# Reshaping a minibinder against a LytTR domain protein

The starting design is a 63-residue minibinder that sets a strand and a helix against its target, an HTH LytTR-type domain-containing protein from Lactobacillales. All structures and binding effects here are computed, not measured.

Target: MKVTLKYDKRLARDEIGLTAREKNMAVNRIADFAIKEVFRLVAQKDGEQVLVELADVQQIYATNKKVYCFANKQEYLLKERLYQLLERLPNSFVQISRSEIIQLRYVERFIFTRNGIIEIIFKDGQKTSVSRRYFQKIKGALYHA

Starting binder: MEIRINDNGDIVFDMSGSPDPEANAEMLLMAQEMWEEYLEALDAEDEADDDDDDDDDDRRRRR

A model of the two together, with the target as the first chain:
Amino acid sequence: MKVTLKYDKRLARDEIGLTAREKNMAVNRIADFAIKEVFRLVAQKDGEQVLVELADVQQIYATNKKVYCFANKQEYLLKERLYQLLERLPNSFVQISRSEIIQLRYVERFIFTRNGIIEIIFKDGQKTSVSRRYFQKIKGALYHA
Amino acid sequence: MEIRINDNGDIVFDMSGSPDPEANAEMLLMAQEMWEEYLEALDAEDEADDDDDDDDDDRRRRR
Repeated sequence: MKVTLKYDKRLARDEIGLTAREKNMAVNRIADFAIKEVFRLVAQKDGEQVLVELADVQQIYATNKKVYCFANKQEYLLKERLYQLLERLPNSFVQISRSEIIQLRYVERFIFTRNGIIEIIFKDGQKTSVSRRYFQKIKGALYHA
Repeated sequence: MEIRINDNGDIVFDMSGSPDPEANAEMLLMAQEMWEEYLEALDAEDEADDDDDDDDDDRRRRR
């Protein structure tokens, strides 16, 4: 099998595109390895390093110069900065404020309040607020989710 | 998937059980348009009832 690297700036910074003429076992193994490498966050819990599956992540947020994710009903400290995560997260994630990213699969409903605030209610009952500026990003992201 | 009004008068878009991304996006747009019309109506009522204060606290209002 011959490998040629092609760089395309239209891809996100952490995105890898795999193009092959046809399916085969070697191409599938390469794709599975790449998926495995990009579908996890390196995090800390109770001072120990853990790997968190991206599929389990409901929210990522920055506070007090630290970045956390909420997954599996628990909070984990991340080593990456918010902007680094934005460059590599899949399209199921969307930024909703300067300091918060959510994964759309965990969203249950939107509440458009009478005082002009947009709230998101997650399937587990937690909620967060979205500014009007960031709301347009959510509309685009729903087409890719 | 539905759009409804809750007890507080808020517009609620519920995405429960909908797998269709395009339908979800269209319904979200409809909810936003209803909301913007509602907010515009509230602003119009405030202007009609205006007598002493008008513009000073717009930082929190959407219009």

The binder's second strand joins a target sheet, with Ile11, Phe13 and the adjoining Met15 making backbone hydrogen bonds to the target's Phe112, Phe110 and Glu108. Its first helix rests Leu28, Ala31 and Trp35 on the hydrophobic surface around Phe112.

Each variant is compared with the template, the best design so far. Residues numbered up to 63 below are the binder's, and higher numbers are the target's.

## Leucine in place of Phe13, histidine in place of Trp35

Do these smaller side chains leave predicted affinity intact? Yes, it is about the same. Leucine still meets the target's Phe110, and histidine, which also has a ring NH, keeps the hydrogen bond to the Thr113 backbone while losing Ile118. Neither mutation is carried forward.

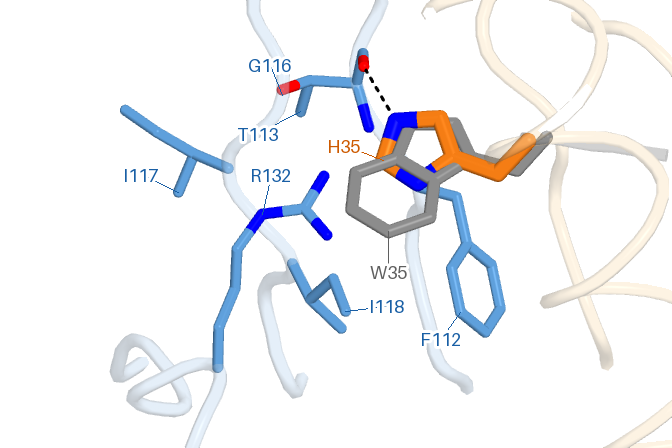
Histidine (orange) in place of Trp35 (gray), with target residues including Phe112 and Thr113 (blue). Dashes in these pictures mark polar contacts in a single prediction; the text follows the consensus of the predictions, so the two can differ.

## Isoleucine in place of Val12, methionine in place of Pro21

What does this pair do to modelled binding? Nothing notable, so the template stays. Ile12 keeps the target's Ile111 but leaves Arg109, which forms a salt bridge with binder Asp14. Met21 reaches Leu142, with no evident net benefit.

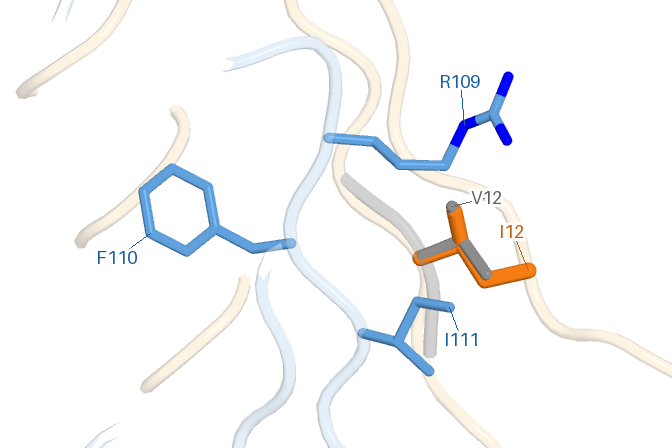
Isoleucine in place of Val12, with target Arg109 and Ile111.

## Methionine in place of Leu39, histidine in place of Arg60

What is the expected affinity change for this variant? None to speak of, and it is set aside. Leu39 rests on the target's Gly116, which methionine only grazes, suggesting a dispensable contact. Position 60 has no lasting target partner either way.

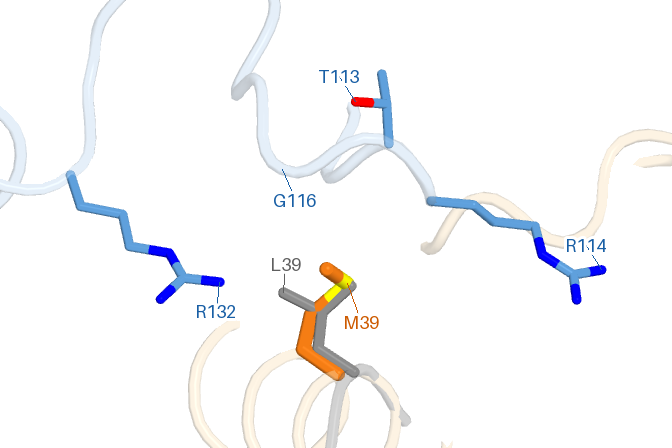
Methionine in place of Leu39, with target Arg114 and Gly116.

## Arginine in place of Asp14, valine in place of Glu22

Does affinity survive these mutations? No, it is predicted to drop. In the template, Asp14 lies against the target's Arg109 and Glu22 skims Tyr143. Arginine reverses the charge beside Arg109, but the variant cannot be placed reliably, so repulsion is only a guess.

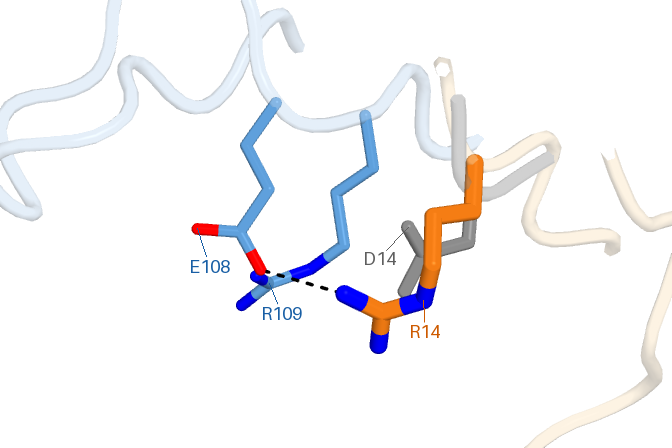
Arginine in place of Asp14, with target Glu108 and Arg109.

## Aspartate in place of Leu28, arginine in place of Ala31

What do these charges do to binding? They are predicted to weaken it, leaving the binder's position uncertain. Leu28 normally nestles among the target's Phe110, Phe112, Phe135 and Leu142, and Ala31 touches Phe112. Such an oily patch probably cannot repay charged groups for shedding their water.

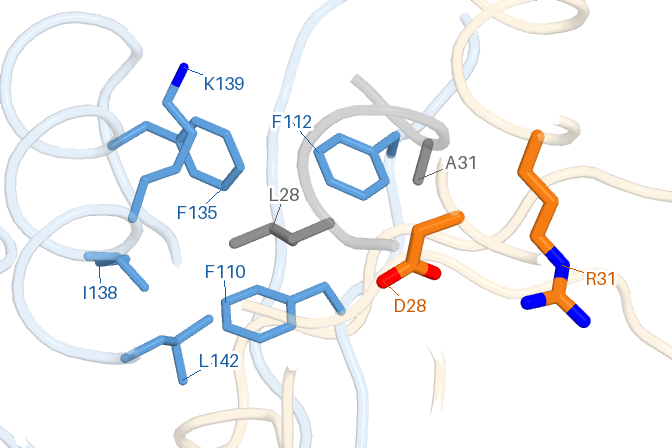
Aspartate in place of Leu28 and arginine in place of Ala31, laid onto the template's pose beside target Phe110 and Phe112.

## Glutamine in place of Asn24, valine in place of Tyr38

What affinity change is expected here? A large increase, and this variant becomes the template. The longer glutamine settles on the target's Leu142, which asparagine hardly reaches. Valine gives up tyrosine's hydrogen bond and packing with Arg114, but binder Leu39 and Leu42 now meet that arginine. Removing the ring may let the helix sit better, though either mutation could be responsible.

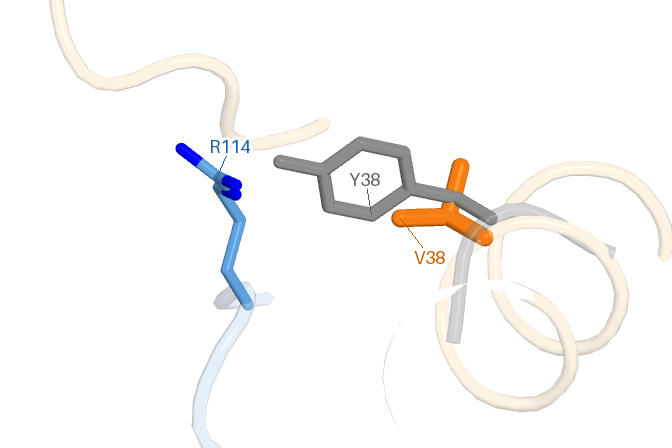
Valine in place of Tyr38, with target Arg114.

## Tyrosine in place of Asp10, glycine in place of Phe13

Is predicted affinity intact after these strand mutations? No, it falls sharply, and no trustworthy complex emerges. The template's Asp10 hydrogen-bonds to the target's Arg114 backbone, while Phe13 covers Phe110. Tyrosine may spoil the first contact, and glycine removes the side chain behind the second and tends to destabilize strands.

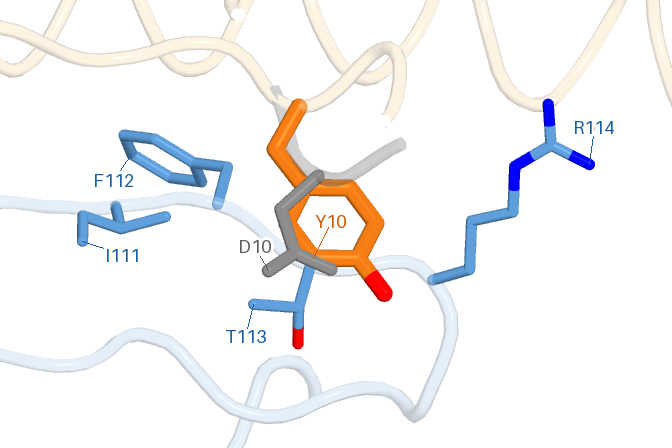
Tyrosine in place of Asp10, with target Ile111, Thr113 and Arg114.

## Leucine in place of Asn6, valine in place of Gln24

What does trading these amides for hydrocarbons do? It weakens modelled binding. Position 6 loses a faint contact with the target's Ile111, while valine still touches Leu142. With polar contacts gained elsewhere, the interface offers no clear explanation.

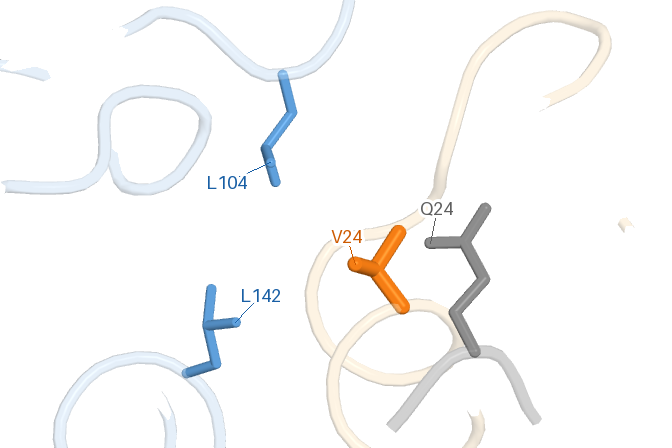
Valine in place of Gln24, with target Leu104 and Leu142.

## Glycine in place of Asp10, tyrosine in place of Trp35

How is affinity expected to change? It decreases greatly, with no dependable bound arrangement. In the template, Asp10 and Trp35 hydrogen-bond to the target backbone at Arg114 and Thr113, respectively. Glycine has no side chain and tyrosine holds its donor elsewhere, so both neighboring anchors may fail.

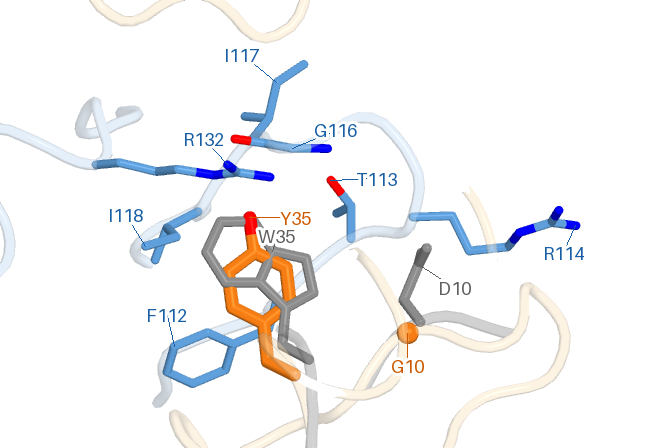
Glycine in place of Asp10 and tyrosine in place of Trp35, with target Phe112, Thr113 and Arg114.

## Glutamine in place of Ala25, leucine in place of Ala31

Does enlarging these alanines preserve affinity? No, predicted affinity plunges, and the binder's placement is unresolved. Ala25 ordinarily faces the target's Leu142 and Tyr143, and Ala31 abuts Phe112. Leucine may crowd that ring, but its effect cannot be separated from glutamine's.

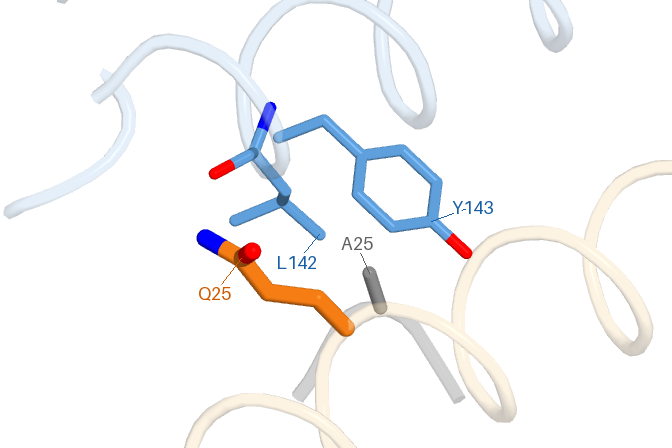
Glutamine in place of Ala25, laid onto the template's pose beside target Leu142 and Tyr143.

## Isoleucine in place of Val12, aspartate in place of Ser16

What happens to computed binding? It weakens. Position 12 still meets the target's Ile111, and position 16 still brushes Glu108. Aspartate might repel that glutamate, though so marginal a contact explains little.

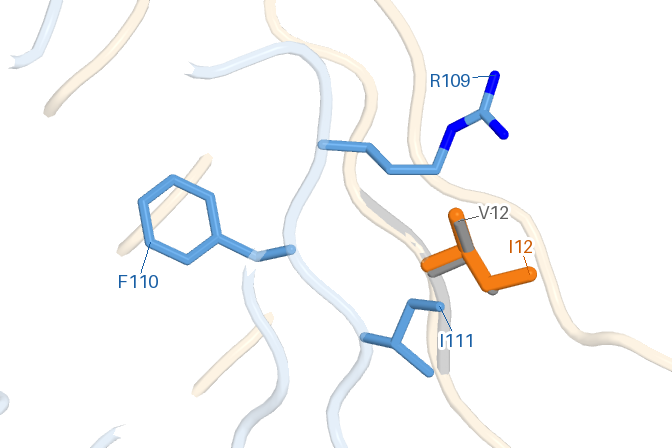
Isoleucine in place of Val12, with target Arg109, Phe110 and Ile111.

## Glutamate in place of Asn6, methionine in place of Pro21

What affinity change is predicted for this pair? A decrease. Methionine fits against the target's Leu142, which proline only skims, and position 6 loses its slight touch on Ile111. These contacts do not account for the decline.

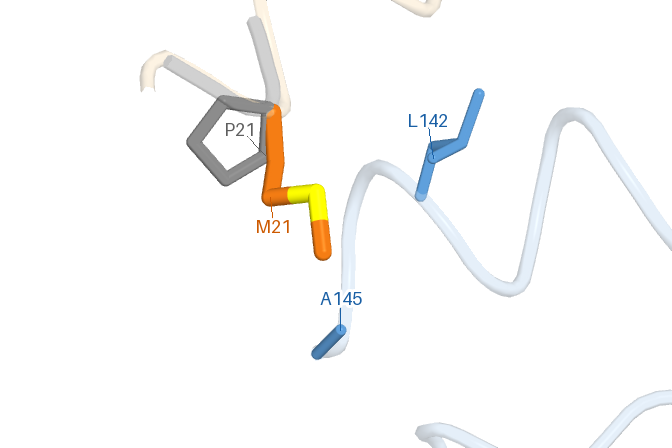
Methionine in place of Pro21, with target Leu142 and Ala145.

## Isoleucine in place of Val12, valine in place of Pro21

Do these branched residues leave affinity intact? No, modelled affinity drops. Ile12 adds contact with the target's Arg109, and Val21 stays at the fringe. Binder Gln24 loses its hold on Leu142, which may contribute.

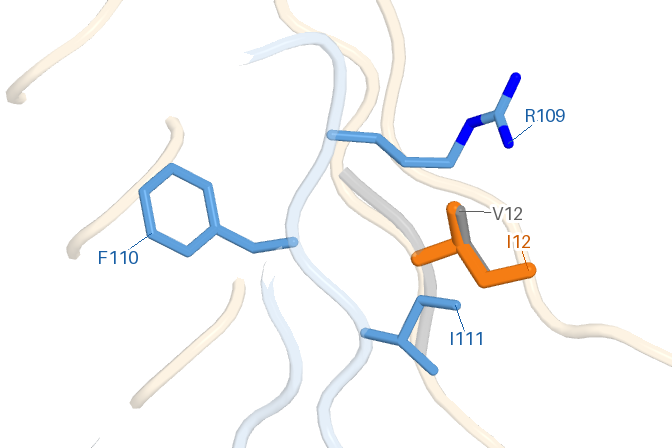
Isoleucine in place of Val12, beside target Arg109 and Ile111.

## Leucine in place of Phe13, arginine in place of Ala25

What do these mutations do to binding? They are predicted to strengthen it, and both enter the template. Leu13 preserves the pairing and packing with the target's Phe110. Where alanine simply touches Leu142 and Tyr143, arginine extends to hydrogen-bond with the backbones of Asn91, Phe93 and Ala141. Its donors suit backbone carbonyls, a plausible source of the gain, although no variant isolates it.

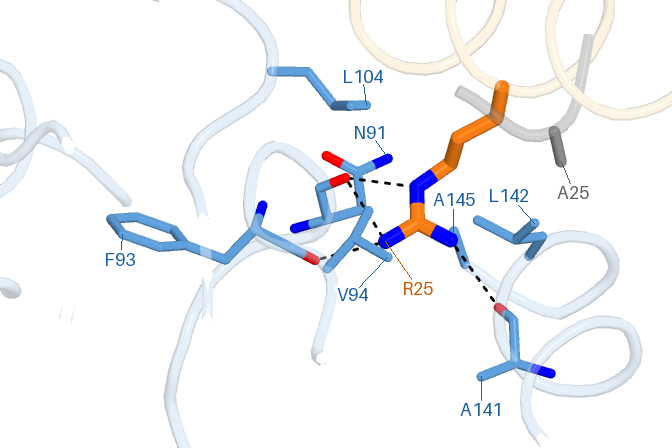
Arginine in place of Ala25, with the old binder laid onto the new pose beside target Asn91, Phe93 and Ala141.

## Methionine in place of Gln32, histidine in place of Trp35

What is the expected effect on affinity? An increase, making this the template. Methionine surrenders glutamine's hydrogen bond to the target's Lys139 but adds hydrophobic contact with Phe112, Ile118 and Ile138. Histidine keeps the Thr113 backbone bond while withdrawing from Ile117, Ile118 and Arg132, perhaps making room for methionine. Binder Glu36 shifts its salt bridge from Arg132 to Lys139, and Asp43 takes up Arg132.

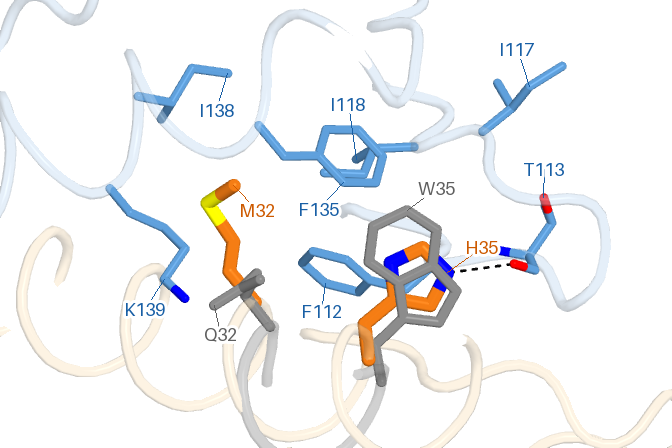
Methionine in place of Gln32 and histidine in place of Trp35, with target Phe112, Ile118 and Phe135.

## Arginine in place of Asp14, valine in place of Met32

Does predicted affinity hold up? No, it drops. Arg14 makes a salt bridge with the target's Glu108, which aspartate scarcely contacts. However, the shorter valine misses Ile118, and binder His35 loses both Gly116 and its Thr113 hydrogen bond. Those losses probably outweigh the new charge pair.

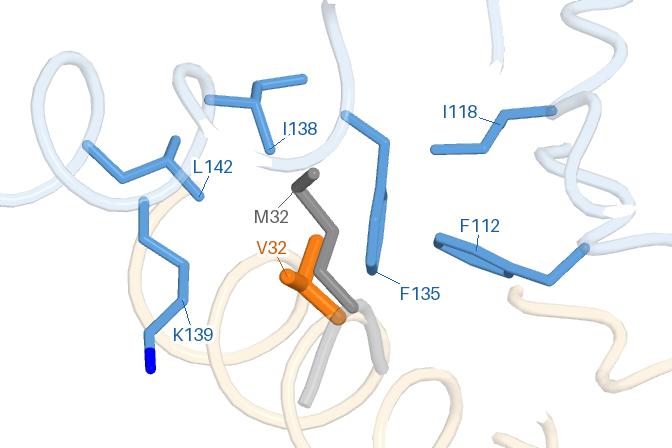
Valine in place of Met32, with target Phe112, Ile118 and Phe135.

## What the target wants from a binder

The best design carries Leu13, Gln24, Arg25, Met32, His35 and Val38. It is predicted to bind far better than the starting design, with a confidently modelled interface.

Final binder: MEIRINDNGDIVLDMSGSPDPEAQREMLLMAMEMHEEVLEALDAEDEADDDDDDDDDDRRRRR

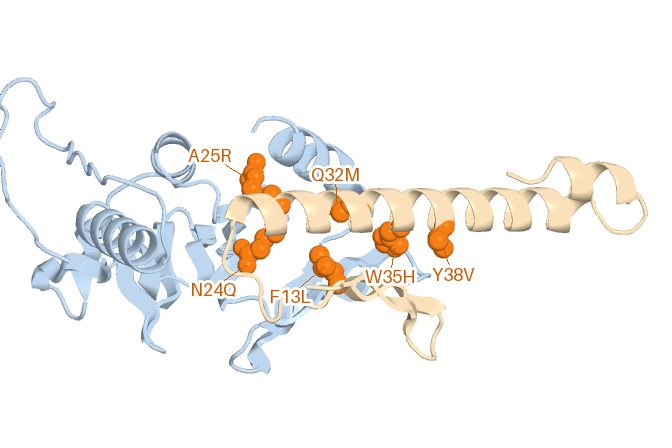
The final complex, with the target pale blue, the binder pale orange and the changed side chains as orange spheres.

The predictions favor a strand paired with the target's Glu108, Phe110 and Phe112, with hydrophobic side chains at binder positions 11, 13 and 15. They also favor keeping Asp10 and a ring NH at position 35, which bond to the target backbone at Arg114 and Thr113.

On the helix, the preferred core is Leu28, a small Ala31 and a long, nonpolar Met32, all around the target's Phe112. At the rim, the best design reaches target backbone with Arg25 and meets Lys139 and Arg132 with acidic side chains.

Since the mutations come in pairs, individual blame is tentative. Still, the predictions argue against glycine in the pairing strand, charges in the hydrophobic core, bulk at position 31 and a short, branched side chain at position 32.